Biochemist: Which surface of the target, a UspA-like universal stress protein, does this nanobody cover?

Target: MPTVLLAIDDDESHVERQIETIAGLPFSGEALTVTILHVFSENPSGASVNQLKTARLARDRLEEAGLETTFAERSGDPAAEVLEHAKDEAVELICVAGRKRSPTGKALFGSVTQDVILNAECPVLVAGDLETEFET

Starting nanobody: QVQLQESGGGLVQAGGSLRLSCAASGSTLKYKSFDWDRQAPGKQRELVATINKKGREYYADSVKGRFTISRDNAKNTVYLQMNSLKPEDTAVYYCNALVRHGTKEARSYWGQGTQVTVSS

This is the structural model for those sequences.
Amino acid sequence: MPTVLLAIDDDESHVERQIETIAGLPFSGEALTVTILHVFSENPSGASVNQLKTARLARDRLEEAGLETTFAERSGDPAAEVLEHAKDEAVELICVAGRKRSPTGKALFGSVTQDVILNAECPVLVAGDLETEFET
Amino acid sequence: QVQLQESGGGLVQAGGSLRLSCAASGSTLKYKSFDWDRQAPGKQRELVATINKKGREYYADSVKGRFTISRDNAKNTVYLQMNSLKPEDTAVYYCNALVRHGTKEARSYWGQGTQVTVSS
Repeated sequence: MPTVLLAIDDDESHVERQIETIAGLPFSGEALTVTILHVFSENPSGASVNQLKTARLARDRLEEAGLETTFAERSGDPAAEVLEHAKDEAVELICVAGRKRSPTGKALFGSVTQDVILNAECPVLVAGDLETEFET
Repeated sequence: QVQLQESGGGLVQAGGSLRLSCAASGSTLKYKSFDWDRQAPGKQRELVATINKKGREYYADSVKGRFTISRDNAKNTVYLQMNSLKPEDTAVYYCNALVRHGTKEARSYWGQGTQVTVSS
């Protein structure tokens, strides 16, 4: 069964686009499992991923779309932990947020997204605005 | 299969109190945390309170100081004590359990919900 690793941050607009992208995939029910992963840089309070508003939004919306979800949390460097989780669980697709600043070419939190794109051993789906159209 | 059963909802006057209970089934399951969520008509479901396996409690700002979450690990039951209730607390209250799944993942399970109505 295919598993998508949905790597989320705390930005609602990023996660909304990731949700829309995954919900638009031609899978339903038990054909696709989505793992909602957040990587905590520091977690001294012992907070859990299910307390994160964006994680809860992703779960609720993807379940409404008929997809099965799980939560995962890790601590450390975001890109490294996303890549490690994808490898550990043999996920088939990683979904990351892509937010591009068209004229500046400024990476988003983007260093995480870039590192995941460059180092992933499976396909990476980038859910973001399509600024490249403007450069033609 | 995890099953959750909420109870204790009902109609109460503003300023009153209610205690919700959520009984979790399953003798082989590994519970990481329990939540109480609520959903008012026409609104999105929102987190009210959570308690993790170490007993650490978290509350939404709108209920902090009025609501208390607790759990009885021997009975696999979580409680929500709701004091000083306001009309805006009117909602269906859902219990959610986060249960370990696989190596480093967890799955949410929902109860059916219990109605709380606070009249002015």

Structural biologist: It covers an exposed strand, neighbouring helices and a loop, a surface rich in polar and charged residues. All structures here are computed, and each mutation's effect is inferred from those predictions rather than measured. Numbering is sequential along each chain.

Biochemist: What does Lys104His + Ala106Ser do in the nanobody's CDR3?

Structural biologist: Lys104 sits near the target's like-charged Arg74, and Ala106 pairs backbones with target Phe71. The mutant is predicted to be helpful and becomes the working design. His104 rests against Arg74 and adds a backbone hydrogen bond to target Glu73, while Ser106 keeps its pairing. Reduced repulsion may contribute, though neither mutation is isolated.

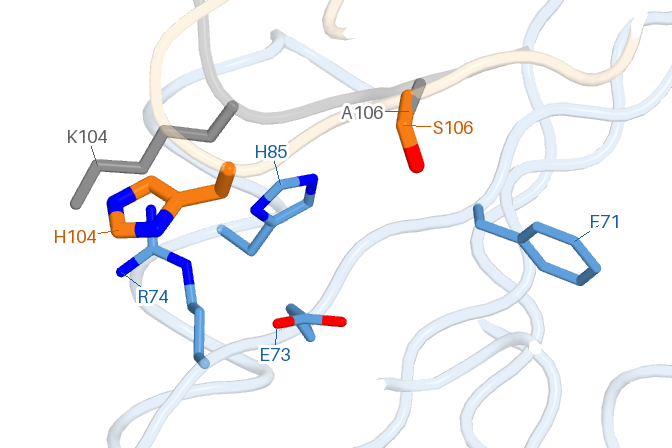
Lys104His + Ala106Ser near target Phe71, Glu73 and Arg74, with old side chains gray, new ones orange and target residues blue. Throughout, dashed lines are the polar contacts of just the one model drawn; the text goes by what most predictions agree on, which may be fewer bonds.

Biochemist: And Ser106Thr + Arg107Thr + Ser108Thr?

Structural biologist: Ser106 pairs with target Phe71, Arg107 grazes target Glu68 and Thr69, and Ser108 hydrogen-bonds to target Arg59. This is predicted to be very harmful, leaving no reliable placement. Three consecutive branched residues may fit poorly.

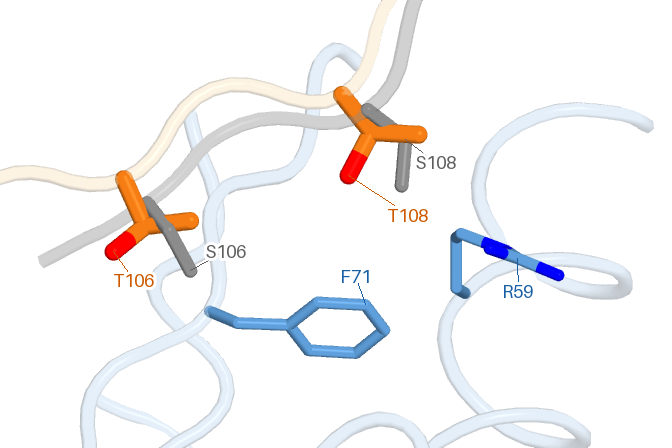
Ser106Thr + Ser108Thr overlaid on the earlier pose, beside target Arg59 and Phe71.

Biochemist: What about Ser106Gly alone?

Structural biologist: The serine holds target Phe71 through its backbone. Losing its side chain is predicted to be harmful. The bond survives, so contacts don't explain this; glycine may make the segment too flexible.

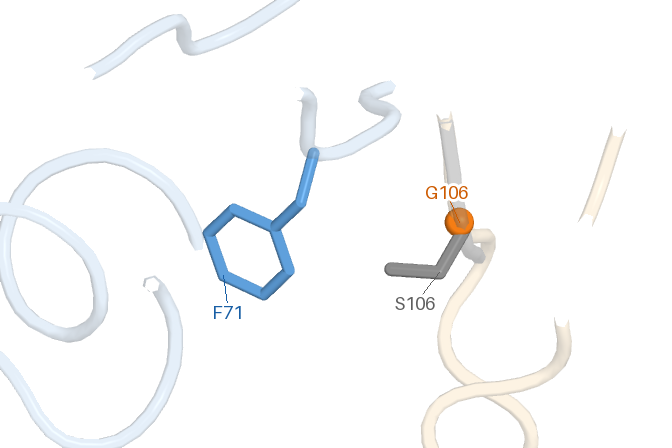
Ser106Gly opposite target Phe71.

Biochemist: And Ser106Asp?

Structural biologist: At that same backbone pairing, aspartate is predicted to be very harmful. No dependable complex emerges, perhaps because its charge would approach target Glu73.

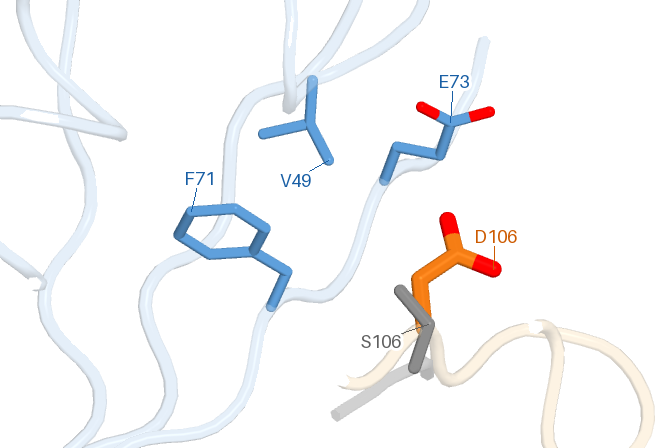
Ser106Asp with target Val49, Phe71 and Glu73.

Biochemist: How does Arg107Lys fare?

Structural biologist: Arg107 only brushes target Glu68 and Thr69. Lysine is predicted to be helpful and joins the working design. It forms a salt bridge with Glu68 and lies against target Thr70, suggesting that the slimmer cation fits better.

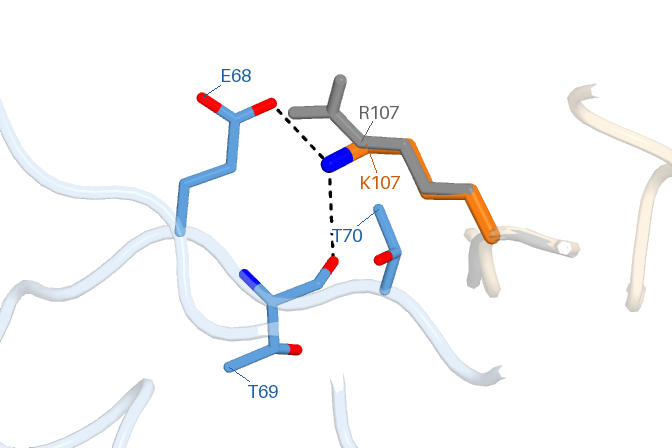
Arg107Lys beside target Glu68, Thr69 and Thr70.

Biochemist: What of Asn96Tyr + Leu98Arg + Ser106Asn?

Structural biologist: Asn96 skims target Arg59, Leu98 contacts target Asn50 and Phe71, and Ser106 pairs with Phe71. The combination is predicted to be very harmful, with no trustworthy pose. Three larger side chains may crowd the interface.

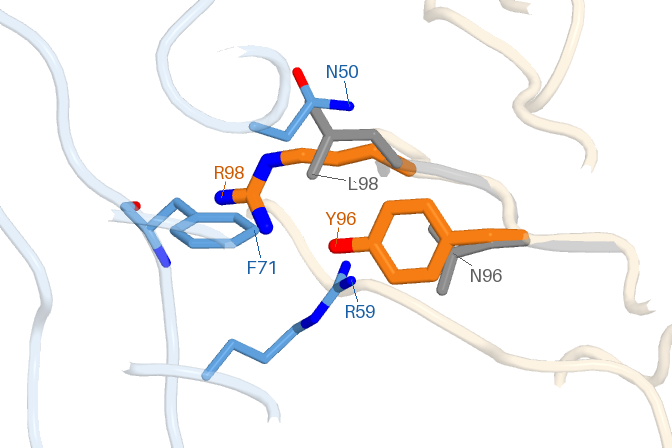
Asn96Tyr + Leu98Arg overlaid on the earlier pose, near target Asn50, Arg59 and Phe71.

Biochemist: And Lys53Ser + Arg56Ile + Leu98Asn?

Structural biologist: In CDR2, Lys53 has no stable partner and Arg56 grazes target Ser45; Leu98 lies against target Asn50 and Phe71. The set is predicted to be helpful and enters the working design. Ser53 stays free, Ile56 meets target Ser45 and Gly46 with a backbone hydrogen bond to target Gln51, and Asn98 retains only Asn50. Binder Arg45 gains a salt bridge to target Asp60, while binder Asp35 and Asp37 lose theirs to target Arg56. A closer fit to the loop may outweigh those losses.

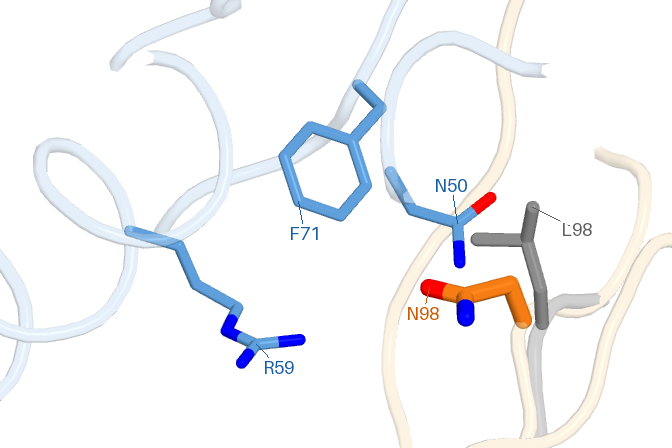
Leu98Asn with target Asn50, Arg59 and Phe71.

Biochemist: What about Ser106Ile + Lys107Arg + Ser108Gln?

Structural biologist: The old residues bond to target Phe71, Glu68 and Arg59, respectively. Replacing them is predicted to be very harmful. Ile106 and Gln108 keep their bonds and add packing, but the Glu68 bridge disappears, as does binder Ser33's bond to target Asn50. Extra packing apparently cannot compensate.

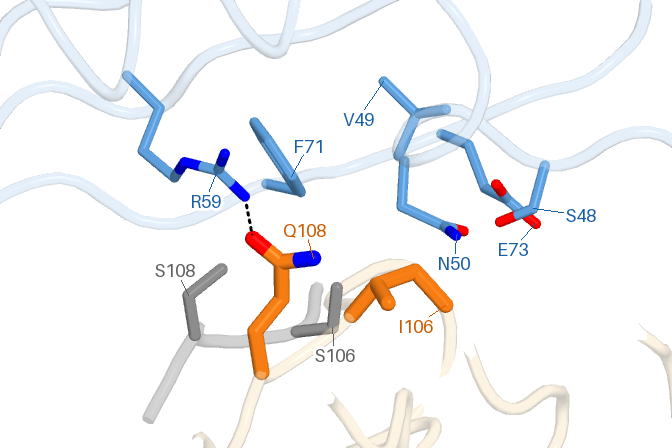
Ser106Ile + Ser108Gln among target Val49, Arg59, Phe71 and Glu73.

Biochemist: And Lys107Tyr?

Structural biologist: Lys107 engages target Glu68 and Thr70. Tyrosine is predicted to be very harmful, and the nanobody's placement becomes uncertain. A bulky, neutral ring presumably cannot replace the salt bridge.

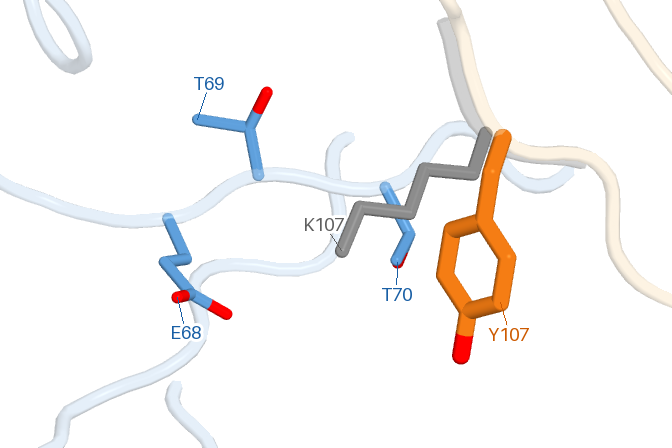
Lys107Tyr overlaid on the earlier pose, beside target Glu68, Thr69 and Thr70.

Biochemist: How about Asp35Glu + His104Trp + Ser108Asp?

Structural biologist: Asp35 hydrogen-bonds to target Asn50, His104 holds target Glu73 and Arg74, and Ser108 bonds to target Arg59. This mutant is predicted to be very harmful. Yet both new acids form salt bridges with Arg59, and Trp104 adds packing against target His85. The bond from position 35 to Asn50 goes, as does binder Thr50's to target Gln51, which may partly explain it.

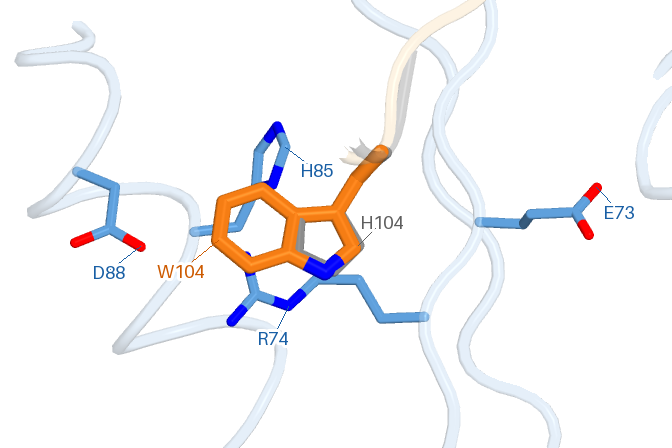
His104Trp near target Glu73, Arg74, His85 and Asp88.

Biochemist: What does Asp35Thr do by itself?

Structural biologist: It replaces a hydrogen-bond partner of target Asn50 and is predicted to be very harmful. Thr35 scarcely reaches Asn50, and binder Thr50 and Arg45 lose their bonds to target Gln51 and Asp60. Threonine is probably too short.

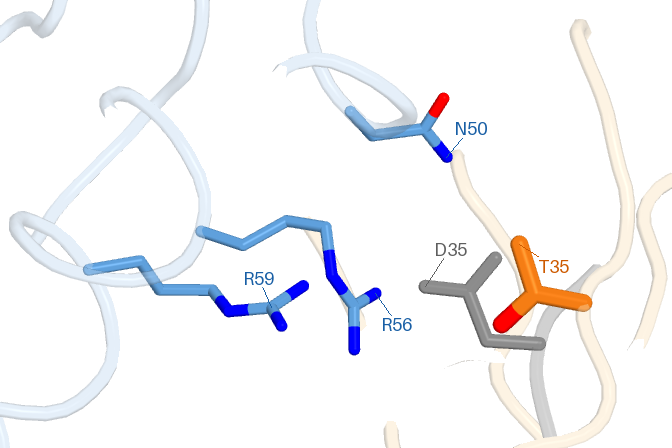
Asp35Thr with target Asn50, Arg56 and Arg59.

Biochemist: And Asn52Leu + Ile56Asn + Glu105Val?

Structural biologist: Asn52 hydrogen-bonds to target Gly46, Ser48 and Gln51, Ile56 covers the same loop, and Glu105 contacts target Ala72 and His85. Together these are predicted to be very harmful. The pose shifts: Leu52 merely touches Gly46, Asn56 disengages, and Val105 meets target Arg74. The lost hydrogen bonds are a plausible cause.

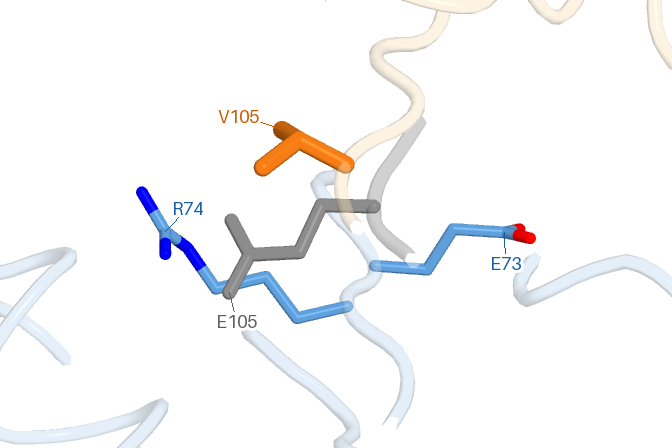
Glu105Val near target Glu73 and Arg74, with the old binder overlaid on the new pose.

Biochemist: What about Lys32Asn + Ile56Val + Asn98Arg?

Structural biologist: Lys32 forms a salt bridge with target Glu73, Ile56 lies on the target loop, and Asn98 touches target Asn50. The change is predicted to be very harmful. Arg98 bonds to both Asn50 and Glu73, but Asn32 and Val56 lack lasting contacts, which may cost more than arginine adds.

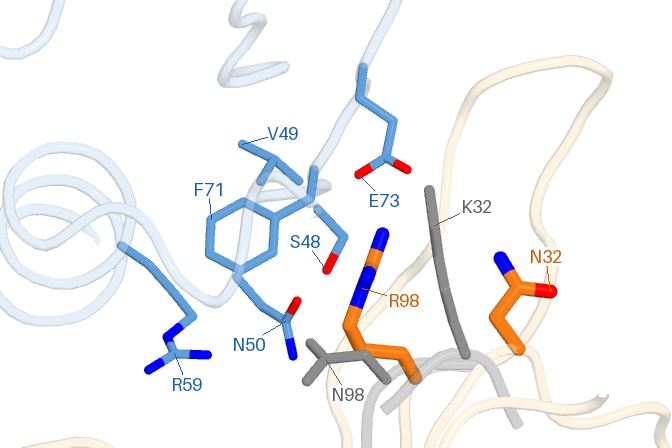
Lys32Asn + Asn98Arg around target Asn50, Phe71 and Glu73.

Biochemist: And Ser33Lys + Tyr58Leu + Lys107Ile?

Structural biologist: Ser33 bonds to target Asn50, Tyr58 contacts target Ser45, Ala47 and Gln51, and Lys107 pairs with target Glu68. This is predicted to be very harmful, yielding no convincing complex. Crowding at 33 and lost charge at 107 could both contribute.

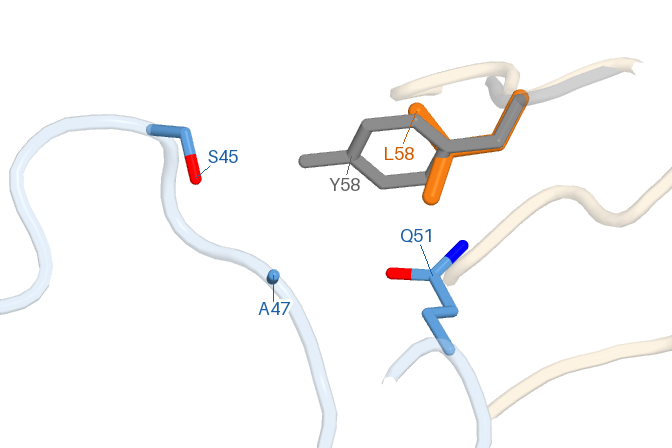
Tyr58Leu overlaid on the earlier pose, beside target Ser45, Ala47 and Gln51.

Biochemist: How does Asp35Asn + Tyr58Leu + Asn98Ile compare?

Structural biologist: Asp35 and Asn98 meet target Asn50, and Tyr58 hydrogen-bonds to target Ser45. The mutant is predicted to be harmless but no better, so the working design stays. Asn35 preserves the Asn50 bond, Leu58 touches only target Gln51, and Ile98 adds target Phe71. Gains and losses may cancel.

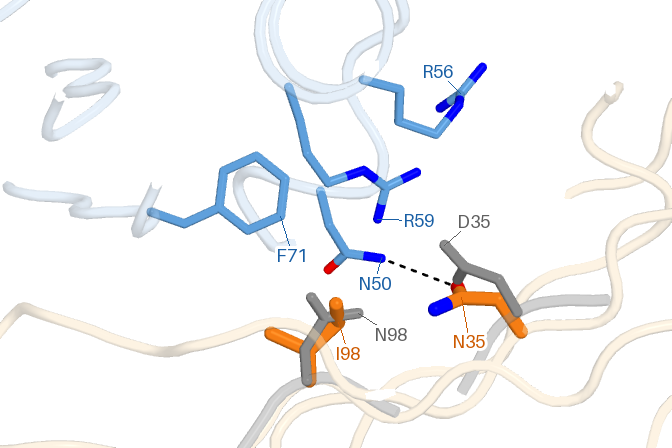
Asp35Asn + Asn98Ile with target Asn50, Arg56, Arg59 and Phe71.

Biochemist: And Lys32Arg + His101Leu + His104Arg?

Structural biologist: Lys32 and His104 both bond to target Glu73, while His101 has no regular partner. The trio is predicted to be harmful. Arg32 keeps the salt bridge and Leu101 grazes target Thr70, but Arg104 loses the backbone pairing and sits against target Arg74, probably restoring repulsion.

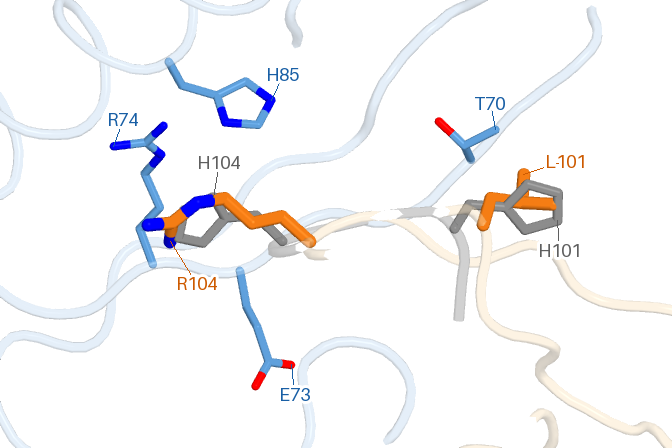
His101Leu + His104Arg near target Thr70, Glu73, Arg74 and His85.

Biochemist: Which design comes out best overall?

Structural biologist: The working design, carrying Lys53Ser + Arg56Ile + Leu98Asn + Lys104His + Ala106Ser + Arg107Lys. It is predicted to be far better than the start, with a confidently modelled interface.

Its sequence: QVQLQESGGGLVQAGGSLRLSCAASGSTLKYKSFDWDRQAPGKQRELVATINSKGIEYYADSVKGRFTISRDNAKNTVYLQMNSLKPEDTAVYYCNANVRHGTHESKSYWGQGTQVTVSS

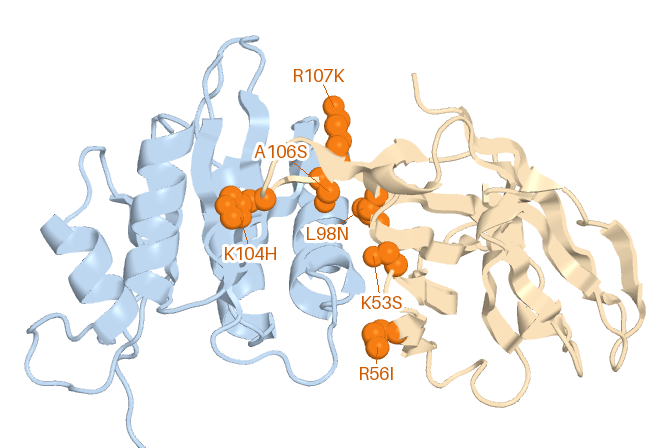
The whole complex, target pale blue and binder pale orange, with side chains that differ from the start as orange spheres.

Biochemist: So what does this target want from a binder?

Structural biologist: The predictions favor a CDR3 that pairs backbones with target Phe71 and Glu73. Single mutations support lysine at binder position 107, facing target Glu68, and serine over glycine or aspartate at 106. Position 35 appears to need a hydrogen bond to target Asn50, which aspartate or asparagine supplies.

Combined mutations suggest, less firmly, histidine at 104, serine at 33 and 108, and asparagine at 52 with isoleucine at 56 against the target loop. They disfavor arginine at 98, bulk at 106, and lysine or arginine at 104, beside target Arg74. Added salt bridges or packing do not rescue the modelled interface when these residues are replaced.